Fitting a nanobody to a NUDIX domain protein

How can a binder cover exposed hydrophobic side chains while also satisfying the acids and amides around them, which give up water at a cost? That is the problem posed by this site on a NUDIX domain-containing protein from Bacillales.

Target sequence: MRDRAGVILVENNHVALIKRIRNDSVYYVFPGGGIDEGEDPKTAAKREAFEELGVTVNISECVSKVEFNGTQYFFLAEIFDGTFGTGQGEEYTGVNSDRGTYLPTWIDIENLSNLDVKPREVAIKVQSIFNNSTDYFFRE

Starting nanobody (VHH): DVQLQESGGGLVQAGGSLRLSCAASGSISSFWVTGWWRQAPGKEREFVARILIGGGTKLADSVKGRFTISIDSAENTLALQMNRLKPEDTAVYYCFAQNNNQYWGQGTQVTVSS

Predicted starting complex, target first:
């Protein structure tokens, strides 16, 4: 089992995801990856954001934890430096490899339910906080 | 704990303007969601406007083009600019903020006379 850390980046009613295209399959994941030995989850989330998105982020609170082959932590984050989409080792122009393409993209939060977003429970949580908060659902 | 205090309500004639402010005891910009809800007598509390972390805004259809929501980080306040007010805008307006917890202000009365 391997613990993982990811980021929830929200700007202008959009959330940052990685679009995966592989063998006619299209799905989306939150930016993130494995937590290294001796590394705390927030540090891993910051490192993965830089590696995959080309940005440096400020990590805030853990919004969701998912228990699946270890613990996956998902942190709210804000970009403070770098240029979105300039991550190391991957081209952002849809280059196909043996494993498919990895495309950082901004997705309208209202559209998350129309996309195959993984983990699904995190996508639901993001919509519950950021999309459903505009409806009658608030408790007093 | 976080406390929210609204100000700027009052009586105004139809077509007029008011600016509501909400002061927070903690940093207003650190919340995931901040916004304004309102409740008219005998009605459910309804959404007016909100700002997400990262700056995205949304307004209820009934107030689009007339109301503007903003955060003043220097003053640590959430504001609602209300223009071209109508009698149907009459309500108690509540400031709302959310992180892991949800916080409501006490409300400020806005009354729009015809």
């Amino acid at each position: 089992m391997r613990d993982r850390a990811g980021v929830i980046l929200v700007e202008n009613n959009h959330v940052a995801l990685i679009k995966r295209i592989r063998n006619d399959s299209v799905y989306y994941v939150f930016p993130g990856g494995g937590i290294d030995e001796g590394e705390d989850p927030k540090t891993a989330a910051k490192r993965e954001a830089f590696e995959e998105l080309g940005v440096t982020v400020n990590i805030s609170e853990c919004v969701s934890k998912v228990e699946f082959n270890g613990t996956q932590y998902f942190f709210l984050a804000e970009i403070f430096d770098g240029t979105f989409g300039t991550g190391q080792g991957e081209e952002y122009t849809g280059v196909n490899s043996d494993r498919g393409t990895y495309l950082p993209t901004w997705i309208d939060i209202e559209n998350l339910s129309n996309l195959d977003v993984k983990p699904r429970e995190v996508a639901i949580k993001v919509q519950s906080i950021f999309n459903n908060s505009t409806d009658y659902f608030f408790r007093e | 704990d976080v406390q929210l205090q609204e100000s700027g309500g009052g009586l105004v004639q139809a077509g007029g303007s008011l600016r509501l402010s909400c002061a927070a005891s903690g940093s207003i910009s650190s919340f995931w969601v901040t916004g304004w809800w309102r409740q008219a007598p005998g009605k459910e509390r309804e959404f007016v406007a909100r700002i997400l972390i990262g700056g995205g805004t949304k307004l209820a259809d009934s107030v689009k083009g007339r109301f503007t929501i903003s955060i003043d980080s220097a003053e640590n306040t959430l504001a609602l600019q209300m223009n071209r007010l109508k009698p149907e805008d009459t309500a108690v307006y509540y400031c709302f903020a959310q992180n892991n917890n949800q916080y409501w202000g006490q409300g400020t009365q806005v009354t729009v006379s015809s």

Every structure and outcome here is computed, and none is measured. Numbering runs sequentially along each chain, not by an antibody scheme. Residues belong to the nanobody unless marked as the target's, and CDR1 to CDR3 are its binding loops.

Leu52 in CDR2 rests against target Phe130, while Phe96 in CDR3 has no stable contact. Does p.Leu52Val/p.Phe96Leu improve predicted binding? No, it is a large regression, leaving no reliable binding pose. Valine may be too short to reach the target's ring, but either mutation could be responsible.

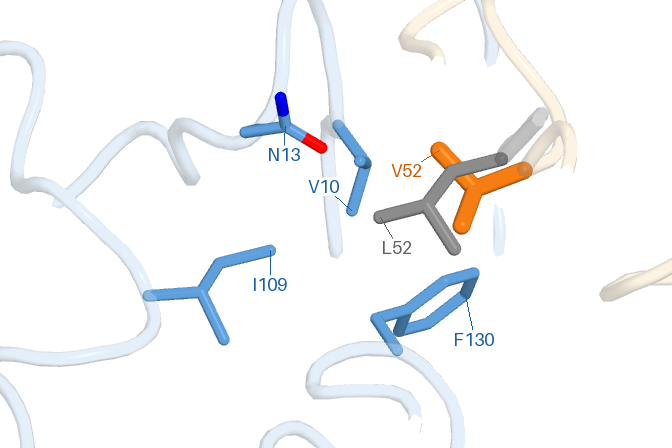
The p.Leu52Val site, with the old side chain gray, the new one orange, and target Val10, Asn13, Ile109 and Phe130 blue. Dashes in these pictures mark polar contacts in a single prediction; a bond that most other predictions lack is treated as absent in the text.

What happens when the same leucine beside target Phe130 is replaced through p.Leu52Phe? Predicted binding deteriorates sharply, and the candidate cannot be placed with confidence. A rigid ring probably fits this space poorly, despite being hydrophobic.

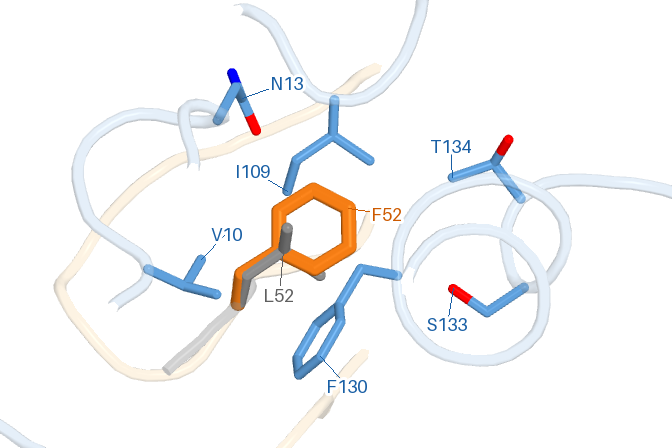
The p.Leu52Phe candidate overlaid on the earlier pose, near target Phe130, Ser133 and Thr134.

Trp32 in CDR1 spans target Glu61, Val63, Leu76, Ile129 and Phe130. How does p.Trp32Tyr compare with the best design so far? Its predicted affinity falls far short, and its pose is uncertain. A single ring may be unable to bridge the target's strands and helix as the indole does.

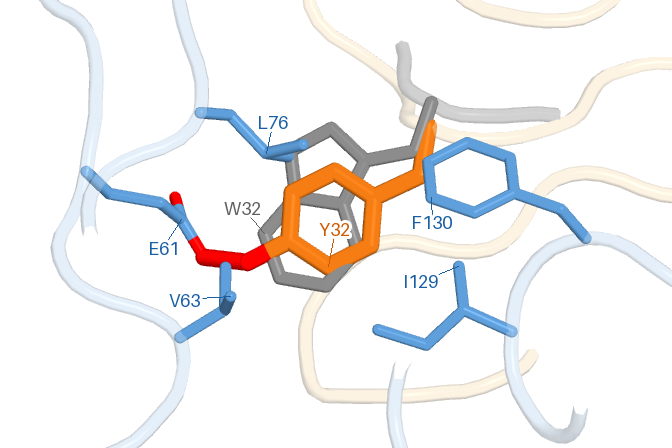
The p.Trp32Tyr site among target Val63, Leu76, Ile129 and Phe130.

Gly54 in CDR2 shares a backbone-to-backbone hydrogen bond with target Asn12. Does predicted binding go down after p.Gly54Ser? Yes, steeply, and no dependable pose remains. This close approach may require glycine's small size or unusual backbone freedom.

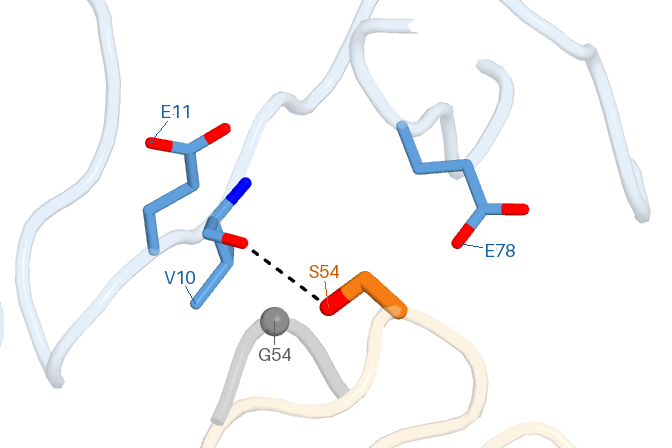
The p.Gly54Ser site beside target Val10, Glu11 and Glu78.

In which direction does binding move with p.Trp32Leu, which puts an aliphatic group where the indole covers the target's hydrophobic patch? Far downward, the prediction says, with no settled arrangement. Leucine presumably offers too little surface.

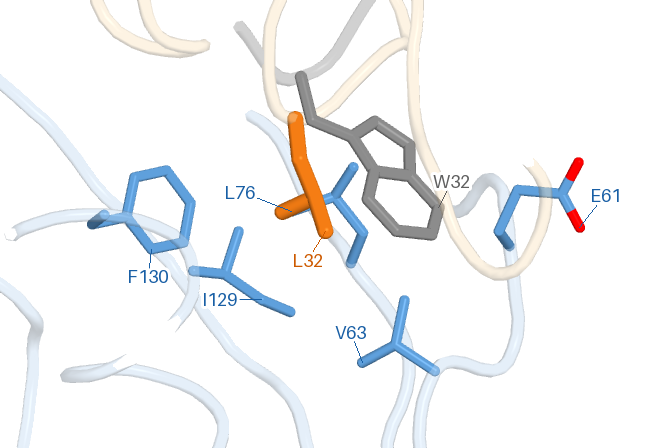
The p.Trp32Leu site facing target Val63, Leu76 and Ile129.

Both Trp32 and Leu52 touch target Phe130. Is p.Trp32Asp/p.Leu52Val helpful or harmful? Very harmful to predicted binding, and the pose becomes unreliable. Both mutations remove nonpolar surface, though their shares of the loss cannot be separated here.

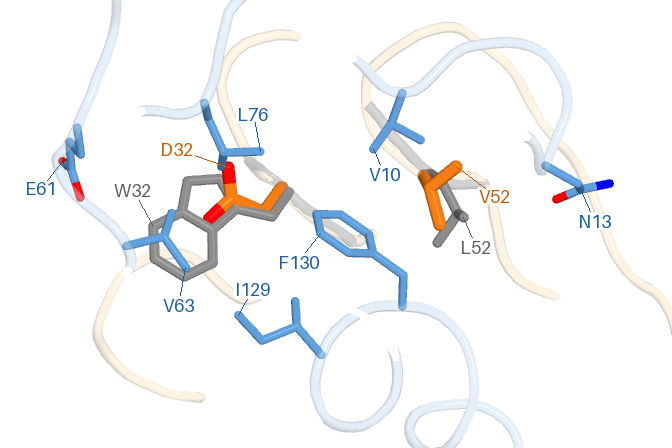
The p.Trp32Asp/p.Leu52Val candidate overlaid on the earlier pose, around target Leu76, Ile129 and Phe130.

Is p.Leu52Tyr, again at the contact with target Phe130, an improvement? No, modelled binding is much weaker, without a credible pose. Phenylalanine and tyrosine behave alike, suggesting that their shared ring is the obstacle.

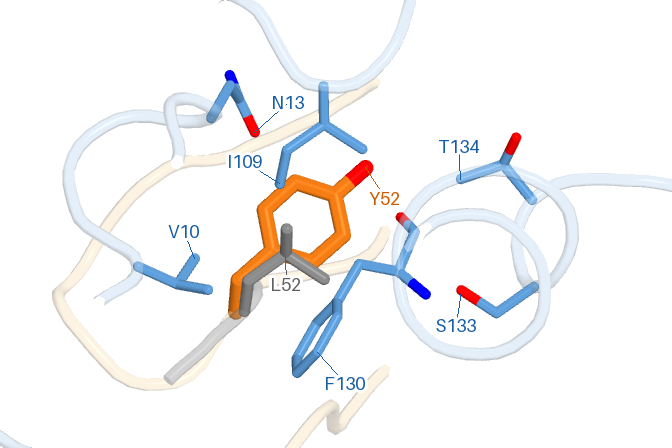
The p.Leu52Tyr candidate superimposed on the earlier pose, near target Asn13, Ile109 and Phe130.

What happens when p.Trp32Asp alone removes the indole from the hydrophobic patch? Predicted binding collapses, as does confidence in the pose, even with Leu52 intact. Aspartate probably leaves the patch uncovered and may also repel target Glu61.

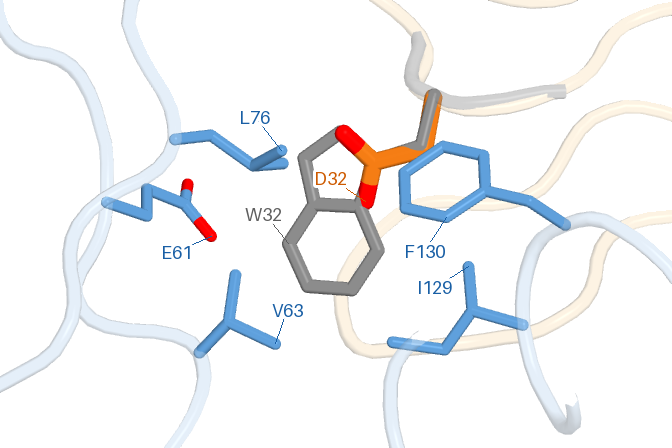
The p.Trp32Asp candidate overlaid on the earlier pose, near target Glu61, Val63 and Leu76.

Arg50 in CDR2 hydrogen-bonds to target Asn13, while Trp32 covers the patch. How does p.Trp32Leu/p.Arg50Asn compare with the best design so far? It falls far short in predicted affinity and has no trustworthy pose. Since p.Trp32Leu is already damaging alone, this says little about Arg50.

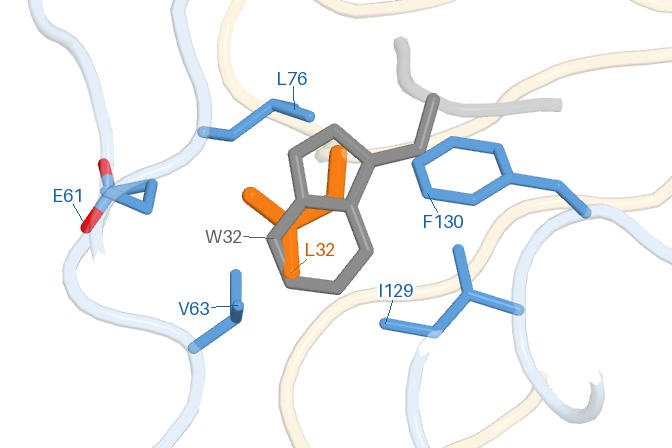
The p.Trp32Leu site with target Glu61, Ile129 and Phe130.

Gly56 in CDR2 only grazes target Asn12 and Asn13. Does p.Gly56Arg lower predicted binding? Yes, greatly, and the placement becomes uncertain. Such faint contacts do not explain the loss, although arginine might crowd the target's loop or distort CDR2.

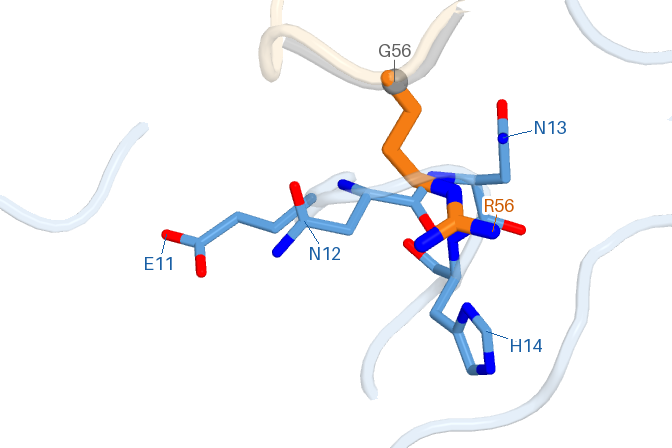
The p.Gly56Arg candidate laid over the earlier pose, beside target Glu11, Asn12, Asn13 and His14.

Which way does binding move with p.Trp32His, which keeps a nitrogen-bearing ring at the position facing the patch? Predicted binding moves sharply downward, with no convincing pose. Like tyrosine, leucine and aspartate, histidine seems to lack the broad nonpolar face needed here.

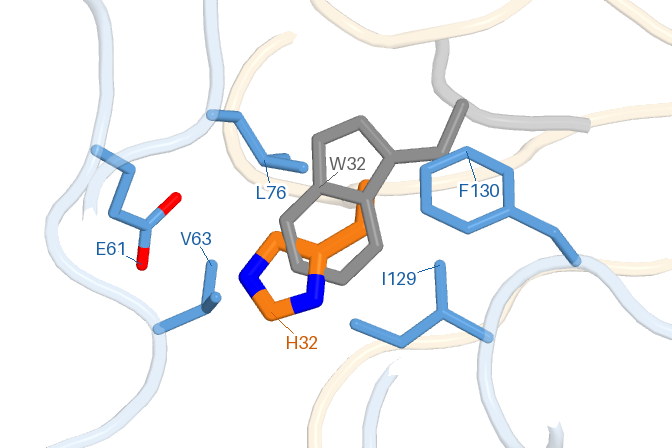
The p.Trp32His site among target Val63, Leu76 and Phe130.

Asn100 in CDR3 hydrogen-bonds to target Glu61. Is p.Asn100His helpful or harmful? Helpful: predicted affinity rises, and this candidate replaces the starting nanobody as the best design so far. His100 bonds to the same glutamate, so the contacts alone do not explain the gain.

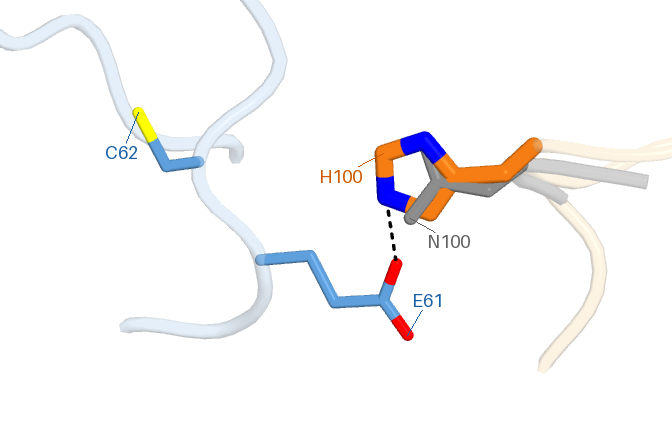
The p.Asn100His site beside target Glu61 and Cys62.

In this new background, Val33 in CDR1 touches target Ile129, and Phe96 meets target Phe137. Does p.Val33Ile/p.Phe96Ser improve predicted binding? Yes, and both mutations are carried forward. Ile33 reaches target Ile129, Phe130 and Ser133, while Ser96 makes no lasting contact.

Elsewhere, framework Trp37 meets target Thr134, Arg50 hydrogen-bonds to target Ser133, and Ile53 touches target Val10, although Trp32 loses target Phe130. Fuller packing against the helix may explain the gain, but neither mutation can be credited alone.

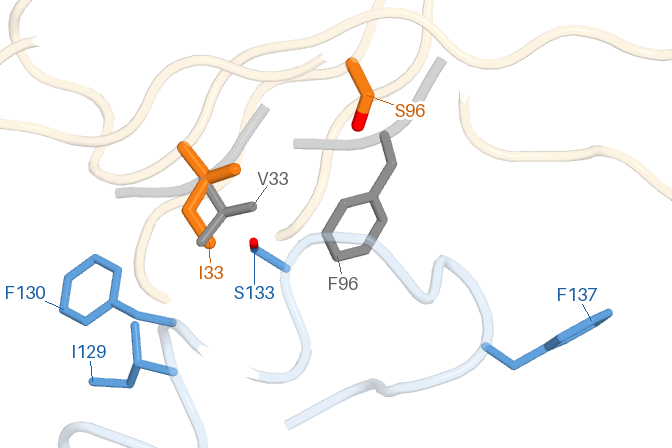
The p.Val33Ile/p.Phe96Ser sites with target Ile129, Phe130, Ser133 and Phe137.

Ile33 now lies against that helix, and Gly54 retains its backbone bond to target Asn12. What happens with p.Ile33Asn/p.Gly54Leu? Predicted binding deteriorates severely, and no reliable pose emerges. The earlier serine result makes crowding at position 54 plausible, while a polar amide at 33 could add to the damage.

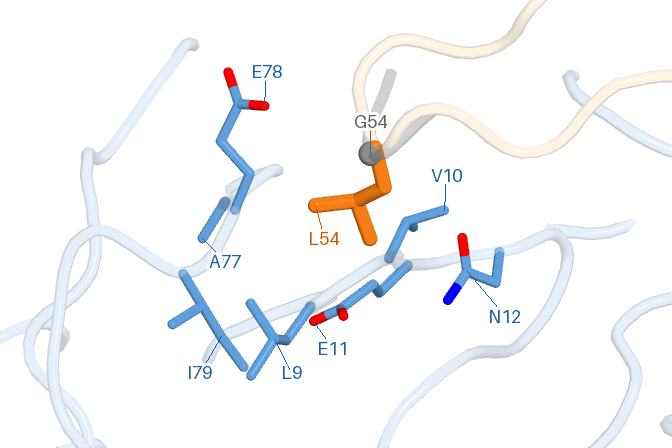
The p.Gly54Leu site overlaid on the earlier pose, near target Val10, Asn12 and Glu78.

Ser29 in CDR1 has no stable partner, and Leu52 still leans on target Phe130. How does p.Ser29Arg/p.Leu52Ile compare with the best design so far? It comes out ahead in predicted affinity, so both mutations stay. Arg29 just brushes target Glu78, while Ile52 keeps target Phe130 and adds target Asn13. Different branching at the same size may fit better, and arginine may add electrostatic attraction, but their effects are not separated.

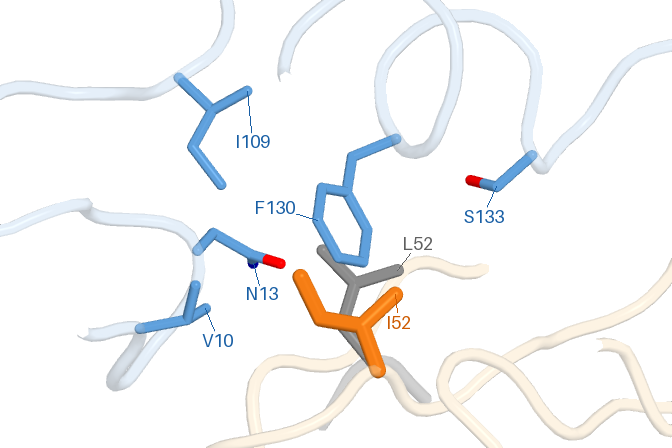
The p.Leu52Ile site among target Val10, Asn13 and Phe130.

Ile33 contacts target Ile129, Phe130 and Ser133. Does predicted binding go down with p.Ile33Thr? Yes, so isoleucine stays. Thr33 hydrogen-bonds to the backbone of target Ile129, and Arg50 to that of target Phe130. However, the packing at position 33 disappears, Ile52 loses target Asn13, and Lys58 loses target Thr134. The new hydrogen bonds apparently do not repay the lost packing.

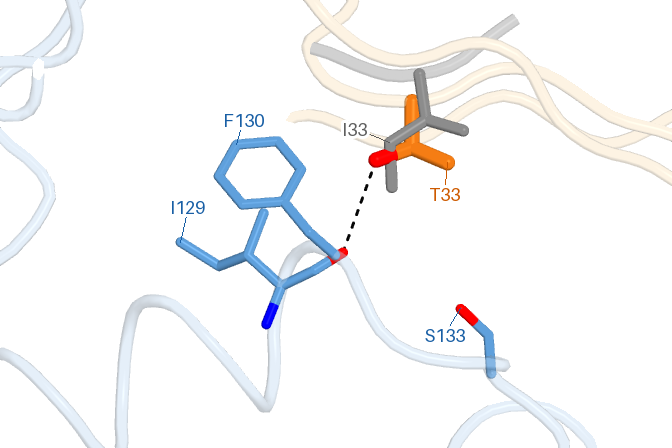
The p.Ile33Thr site beside target Ile129, Phe130 and Ser133.

His100 hydrogen-bonds to target Glu61. In which direction does p.His100Arg move predicted binding? Upward, and the mutation is kept. Arg100 forms salt bridges with target Glu61 and Glu140, hydrogen-bonds to the backbone of target Cys62, and lies against target Phe138. Its reach and positive charge probably suit this acidic edge. The pose also shifts: Gln98 meets target Tyr136, while Ile33 leaves target Ile129 and Lys58 leaves target Thr134.

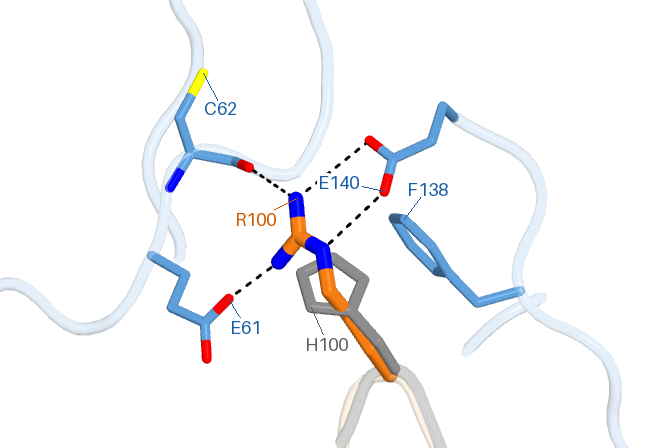
The p.His100Arg site with target Glu61, Cys62, Phe138 and Glu140.

The best design overall carries p.Ser29Arg/p.Val33Ile/p.Leu52Ile/p.Phe96Ser/p.Asn100Arg. It has a confidently modelled interface and is predicted to bind far better than the starting nanobody.

Final sequence: DVQLQESGGGLVQAGGSLRLSCAASGSIRSFWITGWWRQAPGKEREFVARIIIGGGTKLADSVKGRFTISIDSAENTLALQMNRLKPEDTAVYYCSAQNRNQYWGQGTQVTVSS

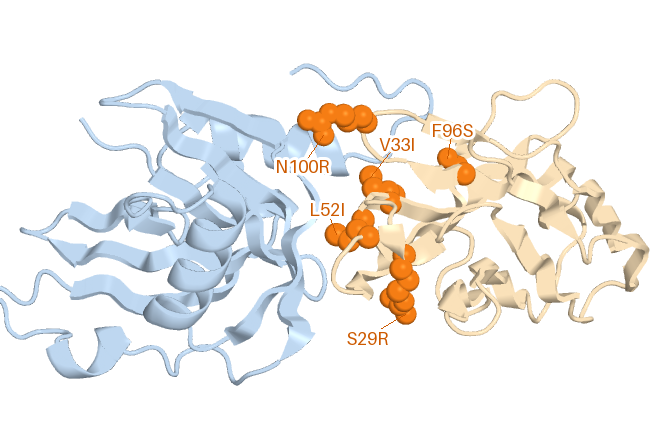
The whole final complex, with the target pale blue, the nanobody pale orange, and side chains that differ from the start as orange spheres.

The predictions favor a closely fitted hydrophobic center. Tryptophan at 32 covers target Val63, Leu76 and Ile129, while isoleucines at 33, 52 and 53 gather around target Phe130. They also favor glycine at 54 and 56, where CDR2 approaches target Asn12 and Asn13.

At the rim, they favor a long, positive arginine at 100, reaching target Glu61 and Glu140. Arg50 bonding to target Asn13 and Lys58 pairing with target Glu110 also appear in the final model, though neither is tested alone. The predictions argue against smaller residues at 32, aromatic rings at 52, added side chains at 54 or 56, and trading nonpolar packing at 33 for a polar group.